Substitutions in a minibinder against a Paracoccaceae ADP-ribose pyrophosphatase

Target sequence: MMANRVVVEHKINADTVYRFPESACLACLTEVGQIILVRQFRSVHDIETIELPGGKIMDGEAPAEAASREFMEETGLEASQPKHLFTLDMDLSVSIHKTHVFVAWATIPPHVSGRVVLISLGDALAKINCGAITHAPTVAAIERLASNKGAFTNS

Starting sequence of the 63-residue binder: MTVIDFDELSDEEFEEFLRQHGITPTVRRRQVGDRTIKDITGLPPDQTAEEVLAIIFGRAAAQ

The two are predicted to dock like this:
């Protein structure tokens, strides 16, 4: 017997579902087509990530409002009116957790938070390919915007 | 080997289990047809659904 090994197993009941508050995030582009991302520390993975700004939708808040609020809170920037891009089910088996993804535009002031990451869609795709960006809503948004370049103009 | 049946815990006991793993939710159980739904709310902004699910479905390293 190997010393110091303790195995704790959890009984999972097939009829139990875990429901979480919905989330919203914002894929915001600059006037020159860069995507505005943020650094996040994710304790479950014990690493820093690069993600869309976003977070939980509060009671009584519309998803678009949540996307704009989280964007402002995390970047200090004000975005244009969000346009809905898509909605994801984050898990299809054991939980109910939707994430709404929006697109918008922002003007970048001379100084921005050190948390903000500004990169081209091409560089964002390279980070996806090498595994530096792995957050599902972030990957989905970058891929959609890169394949539909020009379709998301603020006009 | 220890087996934990989360559905035999009260909502308060489940909350305490999660708190022992550093997660501070509010849990409300409700029955919808044959399904038990556990609403997980009240998480601080830096605690995520993914963290809660990892604890619920993961194998905890006890020592």
């Amino acid at each position: 017997m190997m010393a110091n090994r303790v195995v704790v197993e959890h009984k999972i009941n097939a009829d139990t579902v875990y429901r979480f508050p919905e989330s919203a995030c914002l894929a915001c582009l600059t006037e020159v087509g860069q995507i505005i991302l943020v650094r996040q520390f994710r304790s479950v993975h014990d690493i820093e990530t690069i993600e869309l700004p976003g977070g939980k939708i509060m009671d009584g808040e519309a998803p678009a409002e949540a996307a704009s609020r989280e964007f402002m809170e995390e970047t200090g920037l004000e975005a244009s009116q969000p346009k809905h891009l898509f909605t994801l089910d984050m898990d299809l088996s054991v939980s109910i957790h939707k994430t709404h993804v929006f697109v918008a535009w922002a003007t970048i002031p001379p100084h921005v938070s050190g948390r903000v990451v500004l990169i081209s869609l091409g560089d964002a795709l390279a980070k996806i390919n090498c595994g530096a960006i792995t957050h599902a809503p972030t990957v989905a948004a970058i891929e959609r915007l890169a394949s539909n370049k020009g379709a998301f103009t603020n006009s | 080997m220890t087996v934990i049946d989360f559905d035999e815990l009260s909502d308060e006991e489940f909350e305490e289990f999660l708190r022992q793993h550093g997660i501070t939710p509010t849990v409300r159980r409700r029955q919808v047809g044959d399904r038990t739904i556990k609403d997980i709310t009240g998480l601080p902004p830096d605690q995520t659904a993914e963290e809660v699910l990892a604890i619920i479905f993961g194998r905890a390293a006890a020592q």

All structures and binding outcomes were computed from models of the complex, and none was measured.

(1) The candidate carrying E8S and K38Y was predicted to bind far more loosely than the starting design, which remained the baseline. No reliable pose emerged. Binder Glu8 had made no steady contact, whereas Lys38, on strand 3, had packed against target Thr16 and Tyr18 and made backbone hydrogen bonds to Val17 and Arg19. A rigid ring may have disturbed this pairing.

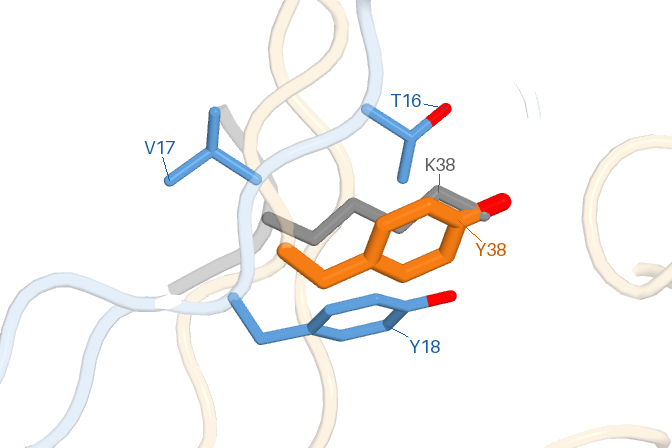
K38Y beside target Thr16, Val17 and Tyr18, with the old side chain gray, the new one orange and target residues blue. These views use one predicted model apiece and draw its polar contacts as dashes; the text counts only contacts that most of the models share.

(2) With V3P, D5Q and D39E engineered into the binder, the target was predicted to find it a far looser partner, and the pose was uncertain. Binder Asp5 and Asp39 had formed salt bridges with target Lys11 and Arg19, respectively. Val3 had made little contact, but proline lacks a backbone NH and may have distorted strand 1.

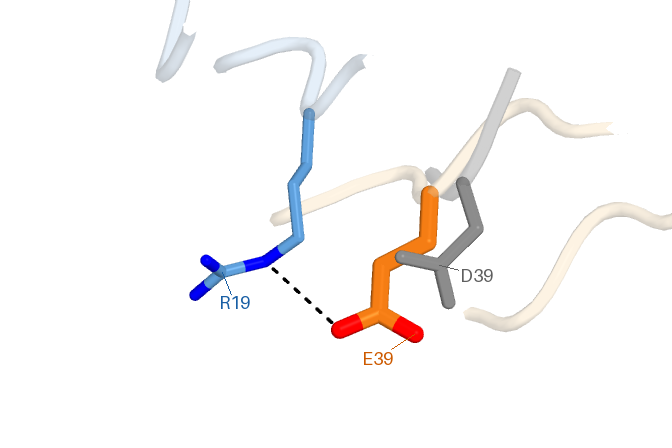
D39E beside target Arg19.

(3) When D7R, D34N and I56V were introduced, predicted binding was greatly weakened, and no dependable pose was found. In the binder, loop residue Asp7 had hydrogen-bonded to target Asn13 and Thr16, Ile56 of helix 2 had packed on target Tyr18, and Asp34 had been peripheral. Losing the short polar side chain or trimming the hydrophobic one could each have been responsible.

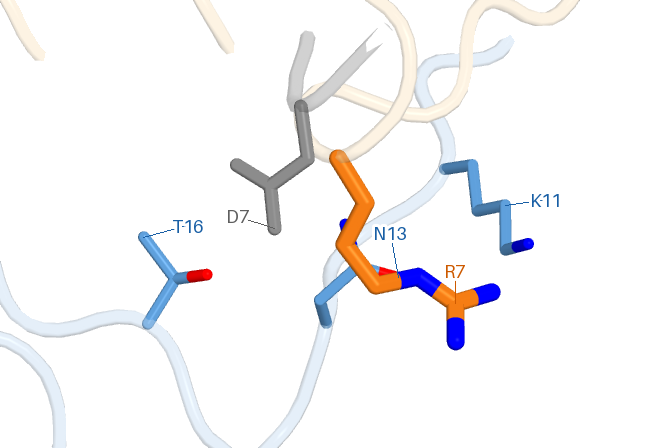
D7R, laid onto the earlier design's pose, with target Lys11, Asn13 and Thr16.

(4) Under F6V, D7L and F57W, predicted affinity went down, and the pose shifted. Binder Val6 added contacts with target Val8 and Glu9, while Leu7 packed against target Asn13 and Thr16 without the former hydrogen bonds. Binder Trp57 kept target Val94 but exchanged Ile12 and Tyr18 for His10. Strand 1 lost backbone bonds to target Glu9 and Lys11, suggesting that the new packing did not compensate for disturbed pairing.

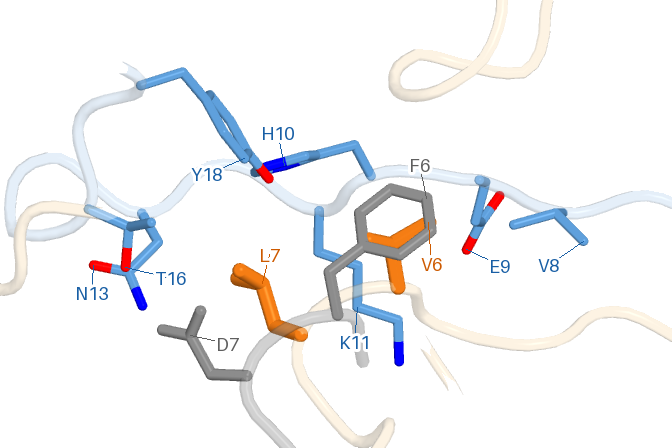
D7L and F6V with target Val8 to Lys11, Asn13, Thr16 and Tyr18.

(5) The candidate carrying L43Y, I55V and F57R was predicted to bind more tightly and became the baseline. Binder Leu43 had packed only on target Lys56, whereas Tyr43 also reached Phe20 and Pro21. Binder Val55 gained a backbone hydrogen bond to target His10 and packed on Val44. Binder Arg57 gave up packing on target Tyr18 and Val94 but formed a salt bridge with Asp91 and a hydrogen bond to Ser93. Broader aromatic packing and complementary charge may both have helped.

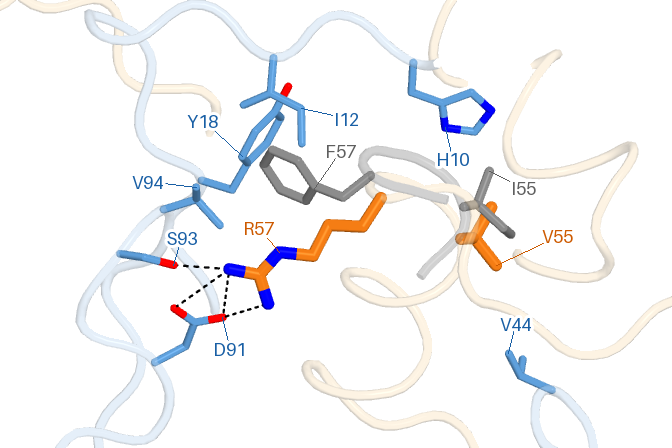
F57R and I55V with target His10, Ile12, Tyr18, Val44, Asp91, Ser93 and Val94.

(6) With P45I and I56Y built in, the binder was expected to be a much looser partner and had no reliable pose. Its Pro45 had only grazed target Lys56, while its Ile56 had packed between target Ile12 and Tyr18. Tyrosine may have fitted that site poorly, or the loop may have needed proline's rigidity.

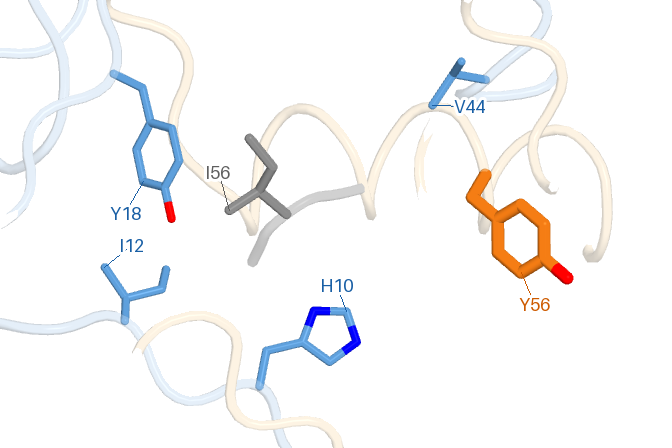
I56Y, laid onto the earlier design's pose, with target His10, Ile12, Tyr18 and Val44.

(7) When M1K and E51N were introduced, predicted binding was essentially unchanged, and the baseline was retained. Binder Lys1 added a salt bridge to target Glu9. The shorter binder Asn51 kept its packing on target Val44 but lost contact with Arg42 and the hydrogen bonds to the backbone of Ser43 and Val44. Gains and losses may have cancelled.

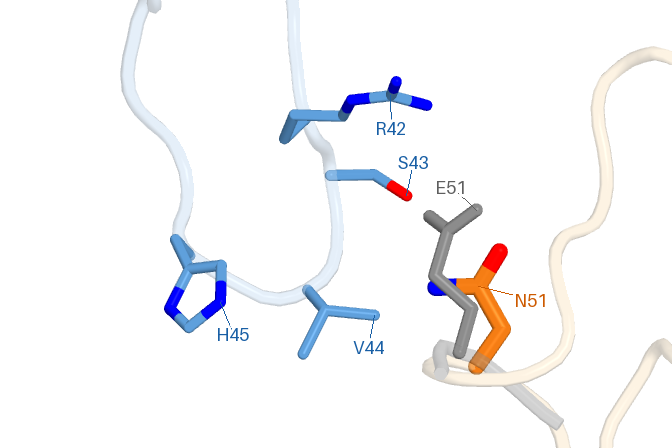
E51N with target Arg42, Ser43, Val44 and His45.

(8) Under I40L and I56L, predicted affinity fell sharply, and the binder could not be placed with confidence. Both isoleucines had packed on target Tyr18, and binder Ile40 had also contacted target Phe20 and paired with the Arg19 backbone. Leucine is similar in size and hydrophobicity, so side-chain shape probably mattered at one or both positions.

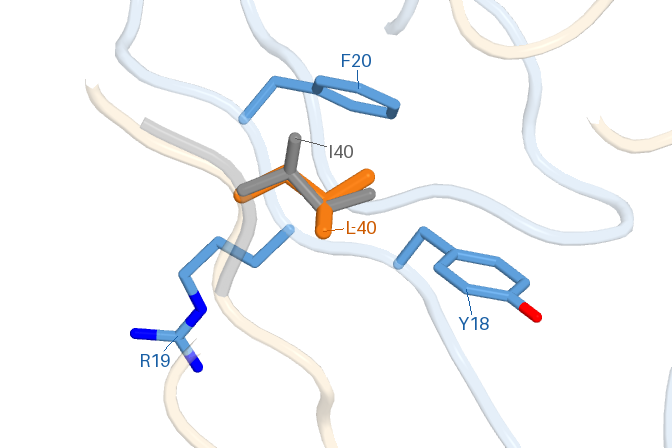
I40L with target Tyr18, Arg19 and Phe20.

(9) The candidate carrying I23V and L53V was predicted to bind more tightly and became the baseline. Binder position 23 remained marginal to the interface. On helix 2, Val53 kept Leu53's packing on target Phe20 but no longer touched Asp91. Binder Glu50 and Arg57 gained packing on target Met90 and Val94, respectively, although backbone bonds from binder Pro44 and Gln47 to target Lys56 were lost. Withdrawing a hydrophobic group from the aspartate may have let the helix settle better.

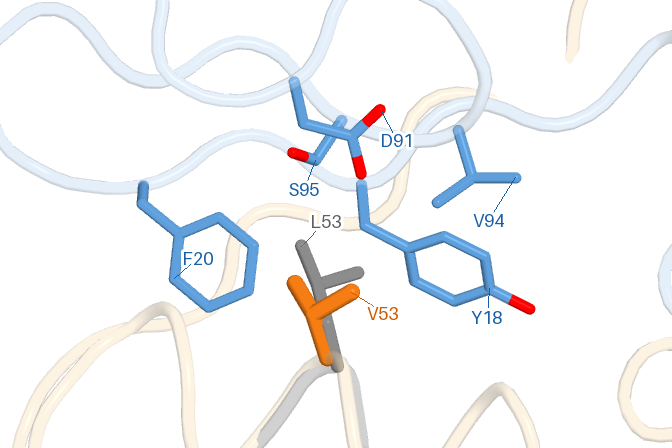
L53V with target Tyr18, Phe20, Asp91, Val94 and Ser95.

(10) With F6L and G42N engineered in, the target was predicted to find the binder a tighter partner, and this candidate became the baseline. Binder Leu6 preserved the packing on target His10 and the backbone bond to Lys11, and also reached Ile12, which binder Ile56 ceased to touch. Binder Asn42, like the glycine, only brushed target Lys56. Leucine may have suited the site's shape, although these modest changes did not fully explain the gain.

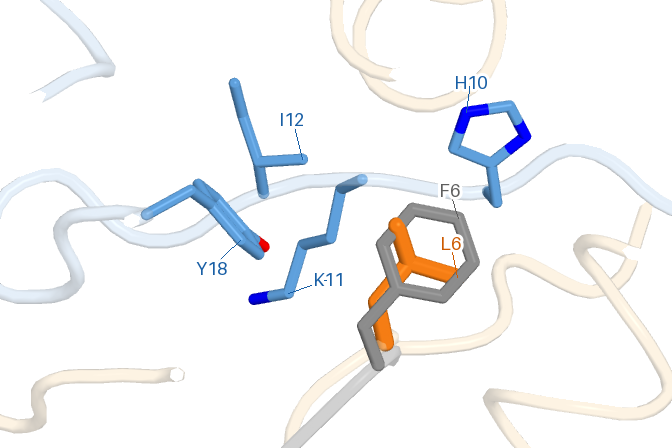
F6L with target His10, Lys11, Ile12 and Tyr18.

(11) When T48S and A60R were introduced, predicted binding stayed about the same, and neither was kept. Binder position 48 still only skimmed target Arg42, and Arg60 made no steady contact where alanine had grazed target Val44. Such marginal positions plausibly tolerated the changes.

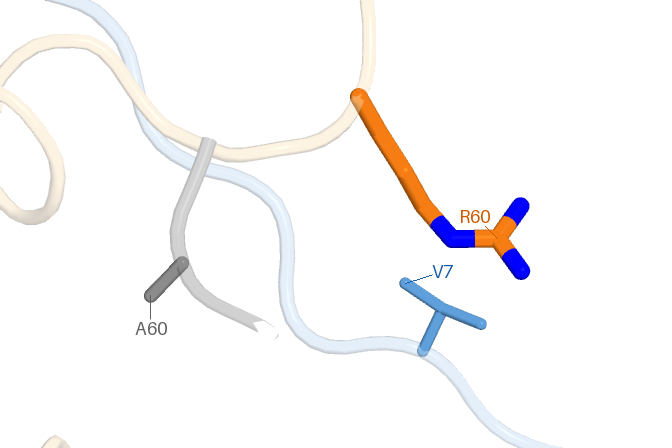
A60R near target Val7, with the old binder laid onto the new pose.

(12) Under I37K and Q63M, predicted affinity dropped steeply, and no trustworthy pose remained. Binder Ile37 had packed on target Val17, and the terminal Gln63 had hydrogen-bonded to the backbone of target Ser43. Lysine would have put positive charge near target Arg19, and methionine's side chain could not replace the hydrogen bond. Either may have contributed.

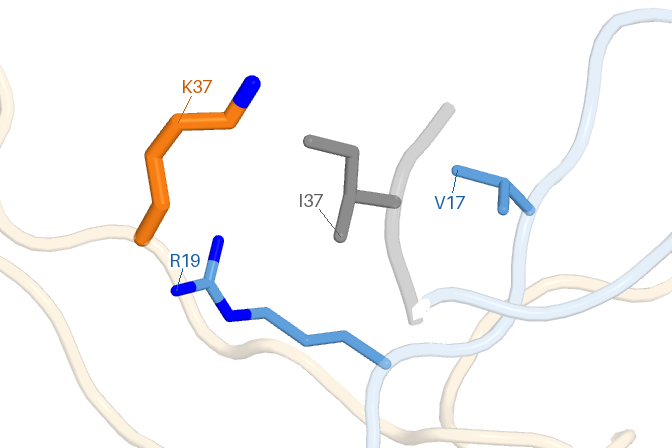
I37K, laid onto the earlier design's pose, with target Val17 and Arg19.

(13) The candidate carrying I4Y, F14T and T36S was predicted to bind far more loosely and lacked a reliable pose. Binder Ile4 and Thr36 had paired with the target backbone while packing on its Val8 and Thr16, respectively, and binder Phe14 had rested on target Tyr18. Replacing strand-favoring, β-branched residues and removing the ring may have undermined both pairing and packing.

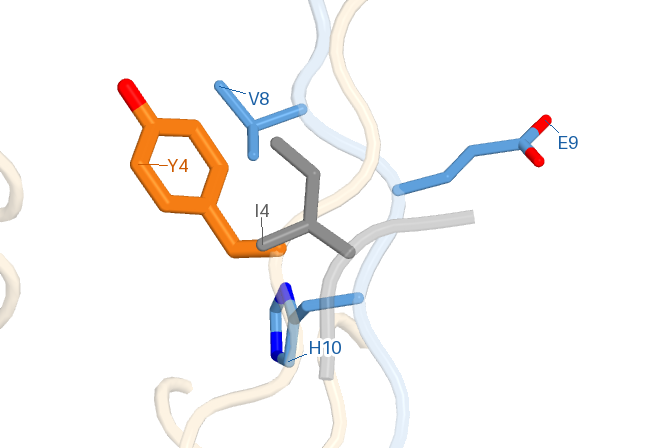
I4Y with target Val8, Glu9 and His10.

(14) With D46E and A54L built in, the binder was expected to be a far looser partner, and its pose was unresolved. Its Asp46 had lain only lightly against target Arg42, and its Ala54 against target Val44 and His45. These slight contacts did not explain the loss, although leucine may have lacked room.

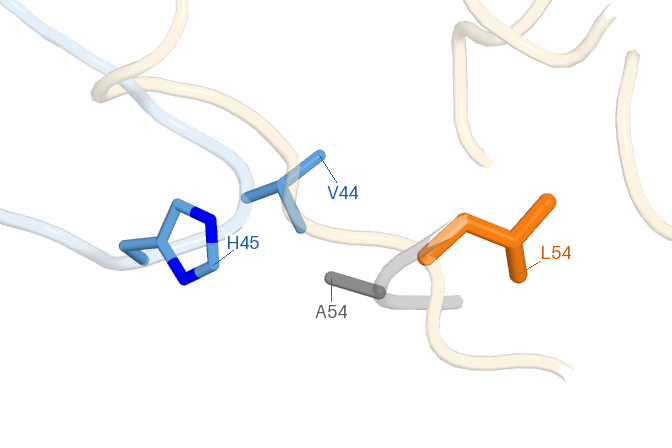
A54L, laid onto the earlier design's pose, with target Val44 and His45.

(15) When D5A and D7G were introduced, predicted binding was greatly weakened. Both binder aspartates had hydrogen-bonded to target Asn13, and Asp7 also to Thr16, whereas their replacements hardly reached the target. Backbone bonds from binder Thr2 to target Glu9 and from binder Ile4 to target Lys11 also disappeared, suggesting that the aspartates had helped hold strand 1 in place.

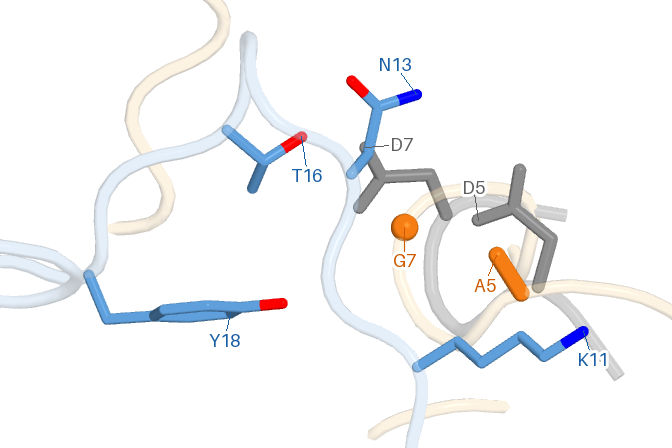
D7G and D5A with target Lys11, Asn13, Thr16 and Tyr18.

(16) Under T48E, V55I and G58Q, predicted affinity went down sharply. Binder Glu48 gained a salt bridge with target Arg42 but also approached the like-charged target Glu51. Binder Ile55 still packed on target Val44, and position 58 remained peripheral. Binder Asp5 and Asp7 lost their hydrogen bonds to target Asn13. Repulsion and these distant losses may have outweighed the new salt bridge.

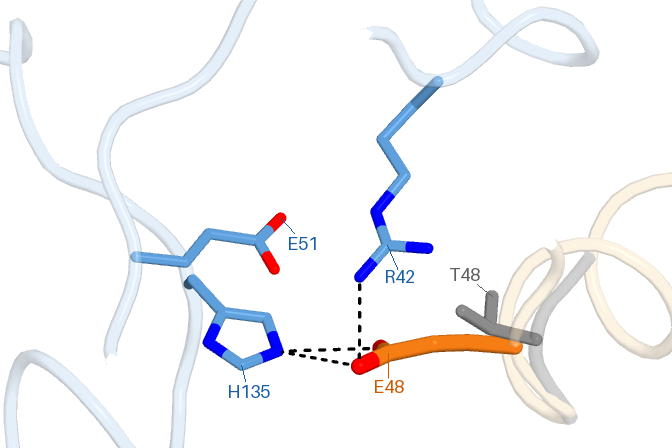
T48E with target Arg42, Glu51 and His135.

The best design was candidate 10, which carried F6L, I23V, G42N, L43Y, L53V, I55V and F57R. It had a confidently modelled interface and was predicted to bind far better than the starting design.

Final sequence: MTVIDLDELSDEEFEEFLRQHGVTPTVRRRQVGDRTIKDITNYPPDQTAEEVVAVIRGRAAAQ

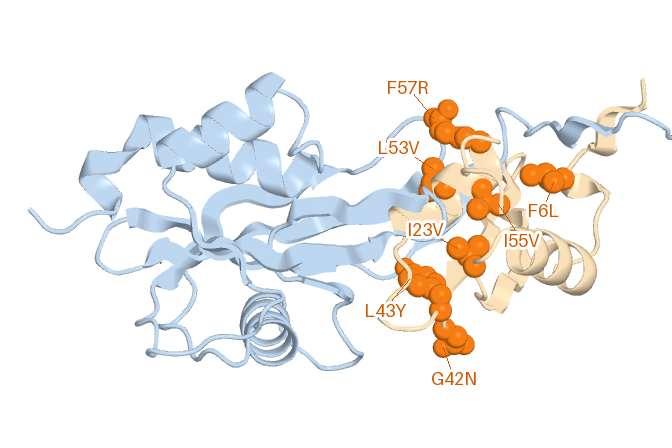
The final complex, with the target pale blue, the binder pale orange and side chains that differ from the start as orange spheres.

Because substitutions were always combined, preferences at single positions remained inferences. The predictions favored backbone pairing of binder strand 1 with target Val7 to Lys11, and of strand 3 with target Asp15 to Arg19, with β-branched residues at binder positions 4, 36, 37 and 40. They also favored binder Asp5 and Asp7 as short polar partners for target Asn13, with Asp7 also bonding to Thr16.

Hydrophobic packing centered on target Tyr18 and Phe20, met by binder Phe14, Ile40, Tyr43, Val52, Val53 and Ile56, while binder Leu6 lay against target His10 and Ile12. Arginine at binder position 57 complemented target Asp91 and Ser93.

The predictions argued against replacing binder Asp5, Asp7 or Ile56, since every candidate that did so fared worse. Proline in strand 1, bulky residues at binder positions 4, 38 and 54, lysine at 37 and glutamate at 48 also appeared only in candidates predicted to bind far more weakly.